A binder to this site on a nucleotidyltransferase from unclassified Spirochaetota had to cover exposed hydrophobic side chains while accommodating the acidic and basic residues among them. Burying the former is generally rewarded, whereas burying a charge is costly unless a partner replaces its lost water.

The target sequence was: MNQEIVNTLRSSKKYMQDTYNITKLGVFGSFARGDERADSDVDILVEFALTPGMKEFFGVEEYIENLLKRKIDLVREKGIRPELKENILSEVIFI

The starting antibody Fv was: VH: QVQLQQSGAELMKPGASVKISCKATGYIFADYYMAWVKQRPGHGLEWIGEIIAYFGIINYNEKFKGKATFTADTSSNTAYMQLSSLTSEDSAVYYCARDLRGRPILAYWGQGTTLTVSS VL: DIQMTQTTSSLSASLGDRVTISCRASQDDDYYINWYQQKPDGTVKLLIYYTSRLESGVPSRFSGSGSGTDYSLTISNLEQEDIATYFCQQSDVLPVTFGGGTKLEIK

Here is the predicted structure of the unmutated complex.
């Protein structure tokens, strides 16, 4: 796993919970496996306490992109394609 | 820096089969869906389906089951679409596009491959 | 299948104009709509995802909005490079479906 990305997200988790009402935050894909390229997008799994509005969803996406200086792919756990769900959840590193 | 390079234009007879390739660079090929999209004049864009090599999963649009077959070669980072039993209705430009694992978002597209089927 | 309709197939406007391209979904649902630009040479780019989120590197003169069945793409200061065909796409259910496209020309 990419420890720098994970540590950076952990340092900001409380803020994101308070500001955007998230209940889960995780990294999956290449940054979780540790085989990312220098220009790889970061795959982020998220859940919210209540169904998010566009402000909350885009707000957390923009916040994490600014925090990591990388494009991210922000995915709600309920938004994972059913055929991929077990595989993605097996690799996720929860923050 | 993500690039999708498709194979060149094809001229085919009715009843034949053709295989179109899409070579990916600039990302981890197997981790994302590769989508295939058909564009005919007057018919807009039609999603044919997509393949993700890491999980070995293929989603076909029901309209194209039996017409299109997807494969992927992770050693060459190349996706393939085979079209069988060609008719004039298959004449179109075909695009590959990288899709995400959540909601479909086709962020990067190949240059397109023109297929002409003529009797 | 969800049908996406762009009733305007072509549109002419002048440089500097504000242009709005409409897209309608066949069902009243909360869709996340993407917008694509296809240049005359066939090159396709993502402009907008999740209805209103601007893709990286896309000029800020592009914006998206909408909800329910009605969605739009707005170009606030039309430039020569914006000559293209614009497609909406629903991303909520498979199969993925696109609008029929709106061709934008500079008069």
């Amino acid at each position: 796993m990419n420890q720098e990305i994970v540590n950076t997200l952990r340092s900001s988790k409380k803020y994101m919970q308070d500001t955007y009402n998230i209940t889960k935050l995780g990294v999956f894909g290449s940054f979780a496996r540790g085989d990312e390229r220098a220009d790889s997008d970061v795959d982020i799994l998220v859940e919210f306490a209540l169904t998010p509005g566009m402000k909350e969803f885009f707000g957390v996406e923009e916040y994490i992109e600014n925090l990591l200086k990388r494009k991210i792919d922000l995915v709600r756990e309920k938004g994972i394609r059913p055929e991929l769900k077990e595989n993605i959840l097996s690799e996720v590193i929860f923050i | 820096q993500v690039q999708l390079q498709q194979s060149g234009a094809e001229l085919m007879k009715p009843g034949a089969s053709v295989k179109i390739s899409c070579k990916a660079t600039g990302y981890i090929f197997a981790d994302y869906y590769m989508a295939w999209v058909k564009q005919r004049p007057g018919h807009g864009l039609e999603w044919i389906g997509e393949i993700i090599a890491y999980f070995g999963i293929i989603n076909y649009n029901e309209k194209f089951k039996g017409k299109a077959t997807f494969t992927a070669d992770t050693s060459s980072n190349t996706a393939y679409m085979q079209l069988s039993s060609l008719t004039s209705e298959d004449s179109a430009v075909y695009y590959c596009a990288r899709d995400l694992r959540g909601r479909p978002i086709l962020a990067y597209w190949g240059q397109g491959t023109t297929l002409t089927v003529s009797s | 299948d969800i049908q996406m309709t762009q009733t305007t197939s072509s549109l002419s406007a002048s440089l500097g104009d504000r242009v709005t391209i409409s897209c309608r979904a066949s069902q009243d649902d909360d869709y996340y709509i993407n917008w694509y630009q296809q240049k005359p040479d066939g090159t396709v780019k993502l402009l907008i995802y999740y209805t209103s989120r601007l893709e990286s590197g896309v000029p800020s003169r592009f914006s998206g909005s909408g909800s329910g069945t009605d969605y739009s793409l707005t170009i606030s200061n039309l430039e020569q490079e914006d000559i293209a065909t614009y497609f909406c796409q629903q991303s909520d259910v498979l199969p993925v479906t696109f609008g029929g496209g709106t061709k934008l020309e500079i008069k």

All structures were computed, and every outcome was a prediction drawn from the modelled interface, not a measurement. Binder residues are marked HC (heavy chain) or LC (light chain) and numbered sequentially along each chain; unmarked residues belong to the target. Each mutant was made from and compared with the current lead, initially the starting design.

HC Y33R + HC R101G replaced a tyrosine that lay against Arg81 and Leu84 and hydrogen-bonded to Glu83, and an arginine that contacted Phe28 and Leu84 and paired with Asp43 and Glu91. The mutant ranked worse. No reliable pose emerged, and either loss could have been responsible.

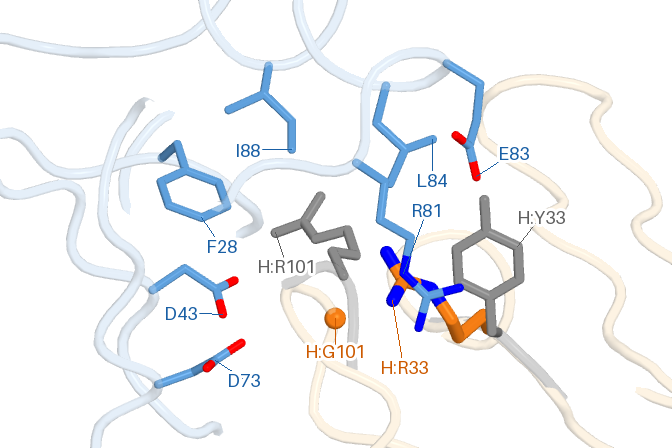
HC Y33R + HC R101G overlaid on the lead's pose near Asp43, Arg81 and Leu84, with old side chains gray, new ones orange and target residues blue. Throughout, dashed lines are the polar contacts of just the one model drawn; the description keeps to bonds found in a majority of the models.

HC Y27R + HC L100Y altered a tyrosine grazing Arg37 and a CDR-H3 leucine that rested on Asp73, its backbone hydrogen-bonded to Arg81. Predicted affinity decreased. The binder could not be placed confidently, so crowding by the new ring remained a conjecture.

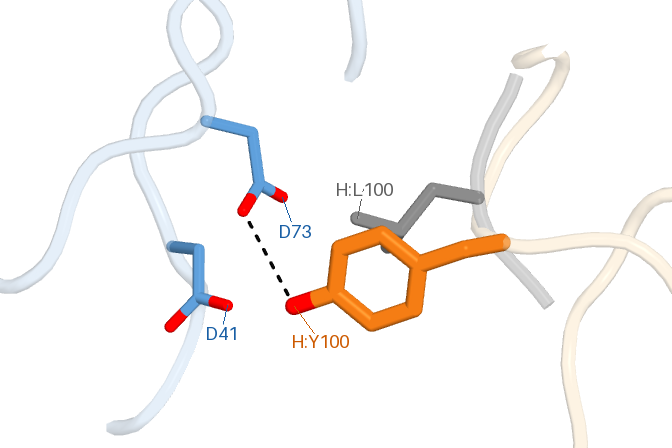
HC L100Y beside Asp41 and Asp73.

In HC G26Q + LC Y50I, the original glycine brushed Asp39 and the tyrosine lay against Phe57 and Phe58. The pair was computed to be unfavorable. Its geometry was uncertain, but isoleucine may have covered the phenylalanines less well than a flat ring.

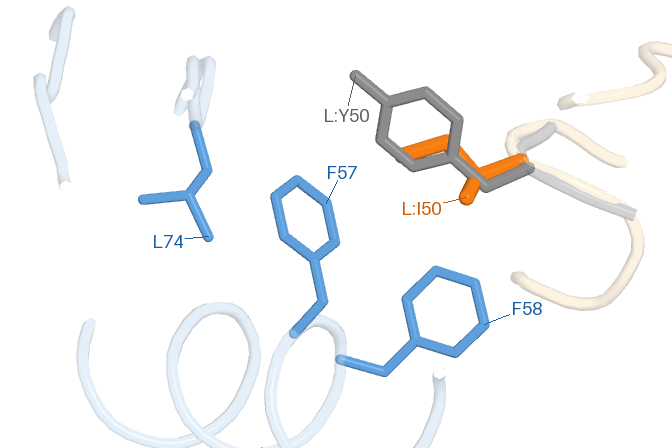
LC Y50I overlaid on the lead's pose near Phe57 and Phe58.

HC F55Y + HC D99Q changed a ring contacting Leu84 and Asn87 and an aspartate salt-bridged to Arg81. The ranking hardly moved, and the lead was retained. Tyrosine preserved the ring's contacts while glutamine only skimmed Arg81, suggesting that this salt bridge was dispensable.

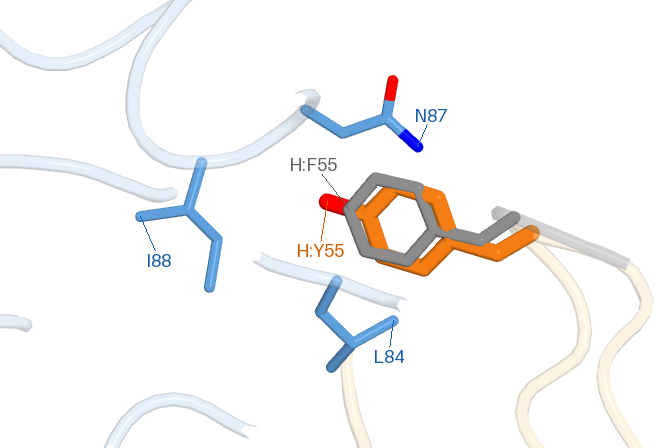
HC F55Y beside Leu84, Asn87 and Ile88.

HC E50D + HC N59D involved a salt bridge to Arg81 and a hydrogen bond to Glu83, respectively. Predicted affinity was lower. No dependable pose was obtained, though the shorter acid might have fallen short of Arg81, or HC Asp59 might have repelled Glu83.

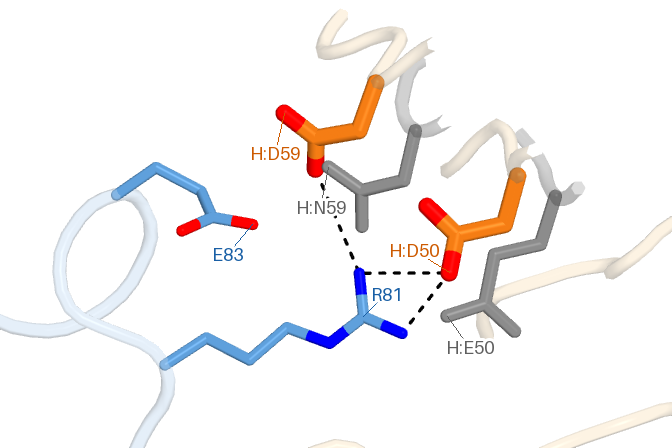
HC E50D + HC N59D near Arg81 and Glu83.

HC Y54M + HC Y108R exchanged two peripheral tyrosines, one near Arg33 and Glu91, the other near Lys71. Predicted affinity was essentially unchanged, and neither edit was kept. Methionine brushed Arg33, while new hydrogen bonds elsewhere, to Arg37 and Asp43, perhaps offset placing arginine beside Lys71.

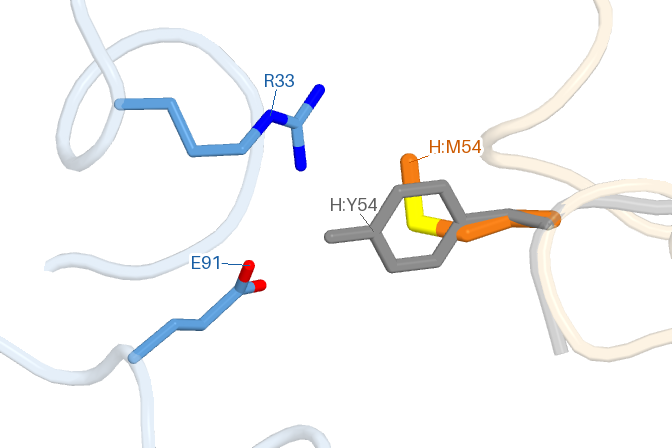
HC Y54M near Arg33 and Glu91.

HC I57W + HC L100Y enlarged residues resting on Glu83 and Asp73, respectively. The modelled interface deteriorated. Again no trustworthy pose accompanied HC Tyr100, hinting at a poor fit, although that edit was never tested alone.

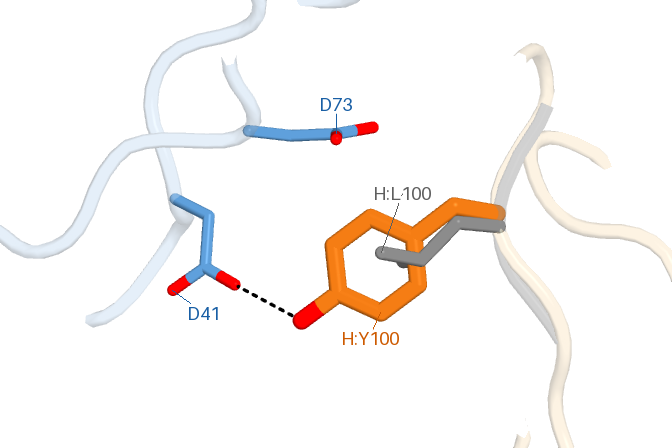
HC L100Y with Asp41 and Asp73.

HC I28D + HC Y33D + HC A107D put acids at a position skimming Ser30 and Asp35 to Arg37, one engaging Arg81, Glu83 and Leu84, and one without persistent contact. This mutant ranked worse. Its placement was unresolved; losing the ring and repelling nearby target acids were both plausible causes.

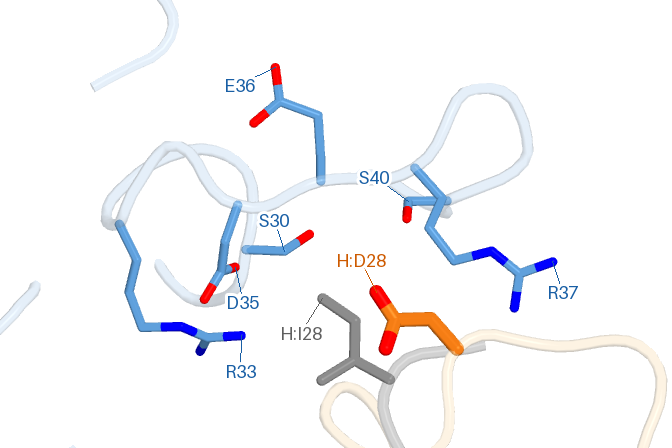
HC I28D near Asp35, Glu36 and Arg37.

HC Y54R + HC L100H replaced the tyrosine grazing Arg33 and Glu91 and the leucine on Asp73. Predicted affinity increased, and this became the current lead. Histidine kept both the Asp73 contact and the backbone bond to Arg81, and arginine lay against Arg33 despite their like charges, although HC Arg101 lost Glu91. A polar ring may have suited Asp73 better than leucine, but neither edit was isolated.

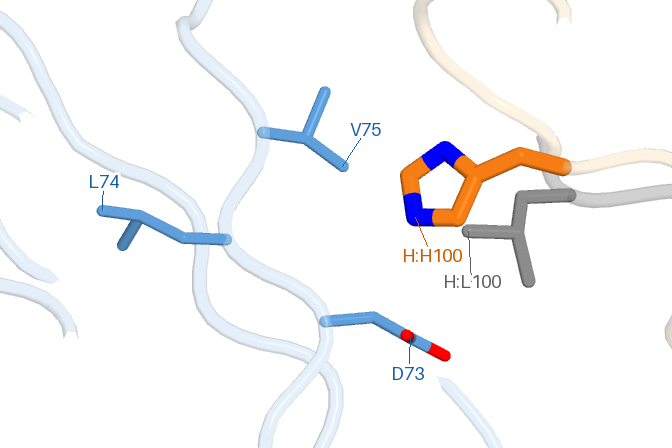
HC L100H beside Asp73, Leu74 and Val75.

HC D31S + LC S52D changed an aspartate paired with Arg33 and a serine lightly touching Met54 and Phe58. Predicted affinity was far lower. With no credible pose to inspect, the likely costs were the missing salt bridge and a new charge beside a hydrophobic patch.

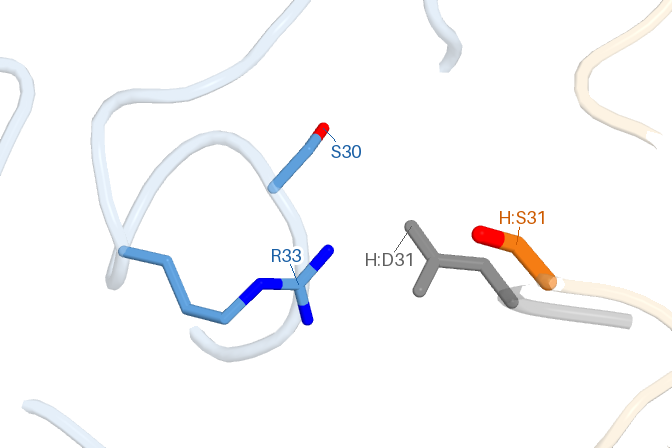
HC D31S near Ser30 and Arg33.

HC F55Y + HC R101P + LC R53K altered the ring on Leu84 and Asn87, an arginine engaging Asp43, Arg81 and Leu84 close to Arg33, and another on Phe58 that paired with Glu61 and Glu62. The modelled interface improved, and all three edits were carried forward. Tyrosine and lysine kept the packing, but the replaced arginines' salt bridges vanished, as did CDR-H3 backbone bonds to Arg81, and proline made only light contacts. HC His100 now hydrogen-bonded to Asp43 and HC Arg103 paired with Glu61, so a reorganized loop and less repulsion from Arg33 may have outweighed the losses.

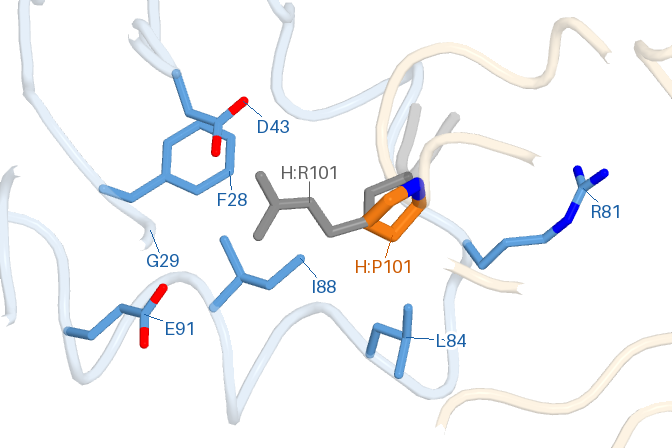
HC R101P among Asp43, Arg81, Leu84 and Ile88.

HC P104I + LC S91G + LC V93N changed two residues at the edge of Arg81 and a valine without lasting contact. The combination was computed to be unfavorable. Isoleucine and HC Tyr33 gained packing against Arg81, but glycine made no contact and LC Tyr50 lost Met54. Removing proline and adding glycine may have loosened the loops.

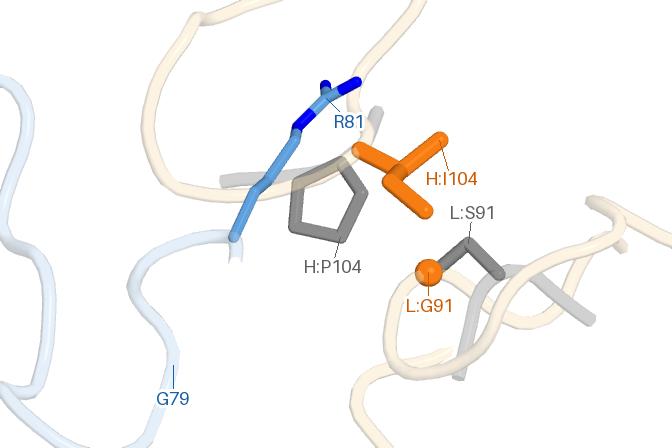
HC P104I + LC S91G near Gly79 and Arg81.

HC Y55K + LC L94W replaced the ring covering Leu84 and Asn87 and a leucine against Arg81. The mutant ranked far worse. It could not be positioned reliably; lysine may have been a poor substitute for the ring, or tryptophan too bulky.

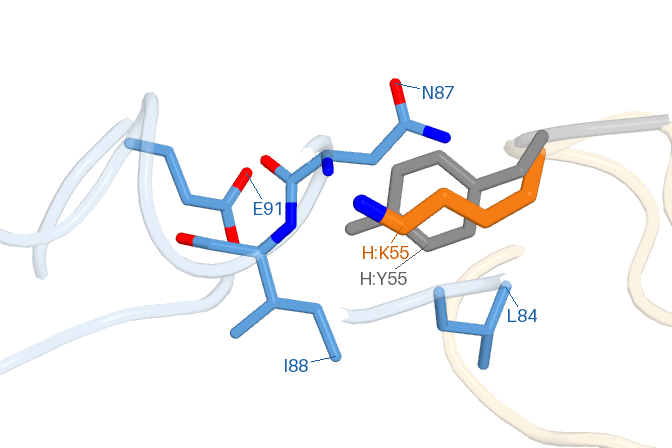
HC Y55K overlaid on the lead's pose near Leu84, Asn87 and Ile88.

HC R54K + HC P104A exchanged the arginine lying against Arg33 and the proline grazing Arg81. Predicted affinity decreased sharply. Lysine paired with Glu91 but stayed near Arg33 without packing against it, alanine still grazed Arg81, and contacts elsewhere with Arg37, Met54 and Leu84 were lost. Arginine's flat head group or proline's rigidity may have mattered more than an added salt bridge.

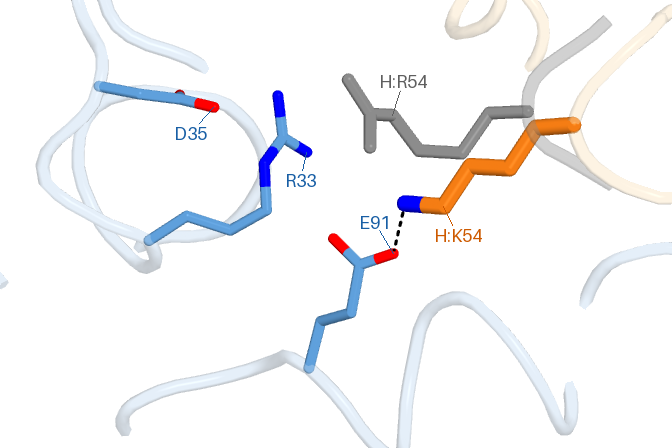
HC R54K near Arg33, Asp35 and Glu91.

HC D99L + LC Y31D replaced an aspartate that by now only skimmed Arg81 and a tyrosine with no stable contact. Predicted affinity was higher, making this the current lead. The new residues engaged the target no more than the old, while HC Tyr33 regained Arg81 and lost its Glu83 hydrogen bond. These contacts did not clearly explain the gain, though removing an unpaired acid may have helped.

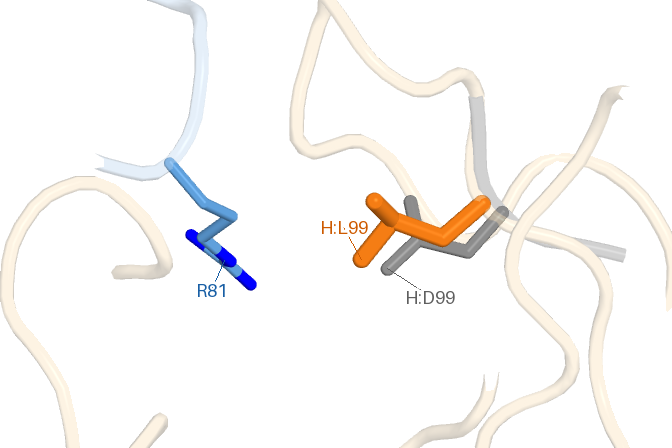
HC D99L beside Arg81.

LC Y32S + LC K53R changed a tyrosine brushing Met54 and Arg76 and the lysine on Phe58. The pair was computed to be roughly neutral and was not adopted. Arginine kept Phe58 and paired with Glu62, perhaps balancing serine's lack of contact and the loss of Phe57 by LC Tyr50.

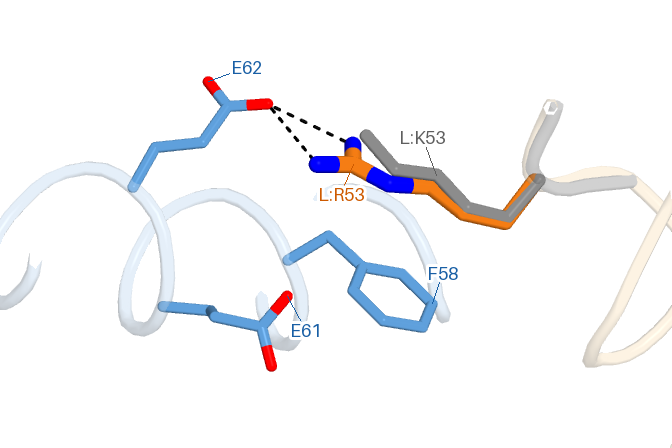
LC K53R near Phe58, Glu61 and Glu62.

HC I28Y + HC R103V + LC K53V replaced an isoleucine on Arg37, an arginine that bridged Glu61 and Asp73 and lay on Val75, and the lysine on Phe58. The modelled interface deteriorated markedly. Tyrosine added contacts with Ser30 and Asp35, and LC Val53 covered Met54 and Phe58, but HC Val103 only grazed the target. The lost salt bridges were the likeliest cause.

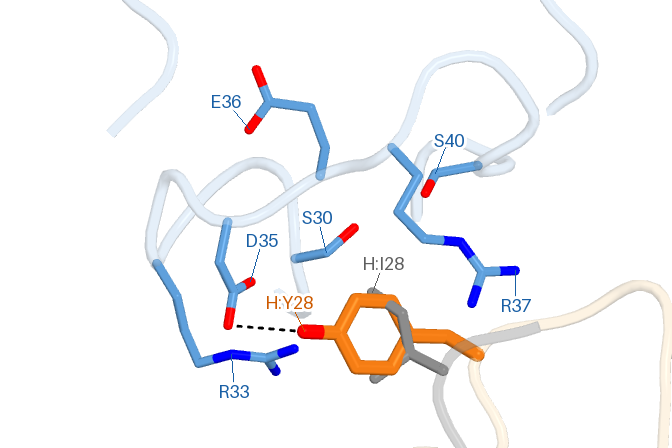
HC I28Y near Ser30, Asp35 and Arg37.

HC H100R + HC A107H + LC V93I altered the histidine engaging Asp43 and Asp73 and two residues without steady contacts. The set was computed to be strongly unfavorable. Arginine paired with Glu61 and Asp73, and HC His107 brushed Lys71, but the binder shifted: HC Arg54 lost its Arg33 packing and Asp35 salt bridge, and HC Tyr55 lost Ile88. Accommodating the longer side chain may have displaced CDR-H2.

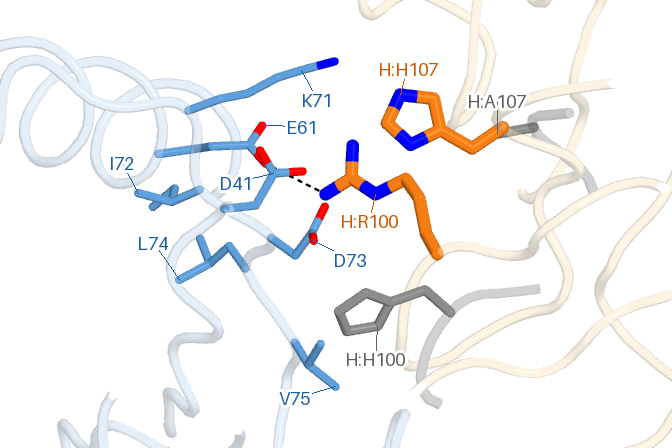
HC H100R + HC A107H near Glu61, Lys71 and Asp73.

The best design therefore carried HC Y54R + HC F55Y + HC D99L + HC L100H + HC R101P + LC Y31D + LC R53K. It ranked far better than the start and had a confidently modelled interface.

Its sequence was: VH: QVQLQQSGAELMKPGASVKISCKATGYIFADYYMAWVKQRPGHGLEWIGEIIARYGIINYNEKFKGKATFTADTSSNTAYMQLSSLTSEDSAVYYCARLHPGRPILAYWGQGTTLTVSS VL: DIQMTQTTSSLSASLGDRVTISCRASQDDDDYINWYQQKPDGTVKLLIYYTSKLESGVPSRFSGSGSGTDYSLTISNLEQEDIATYFCQQSDVLPVTFGGGTKLEIK

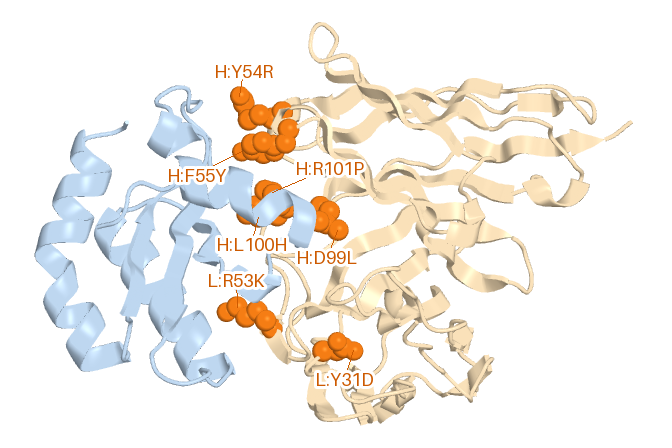
The final complex, with the target pale blue, the binder pale orange and side chains differing from the start as orange spheres.

Because edits always came in groups, the preferences of single positions remained inferences. The predictions favored aromatic rings on the hydrophobic patches: HC Tyr33 and HC Tyr55 around Leu84, and LC Tyr50 on Met54, Phe57 and Phe58. They also favored keeping HC Asp31 paired with Arg33, HC Glu50 with Arg81, and HC Arg103 with Glu61 and Asp73, together with HC Arg54 beside Arg33 and Asp35. In CDR-H3, the preferred designs held a compact polar ring, HC His100, at Asp43 and Asp73, retained HC Pro104, and needed no charge at HC positions 99 or 101. The changes to avoid, by these predictions, were replacing the contacting rings with charged or aliphatic residues, putting tyrosine or arginine at HC position 100, adding acids beside acidic or hydrophobic target surface, and gaining new salt bridges at the expense of existing packing.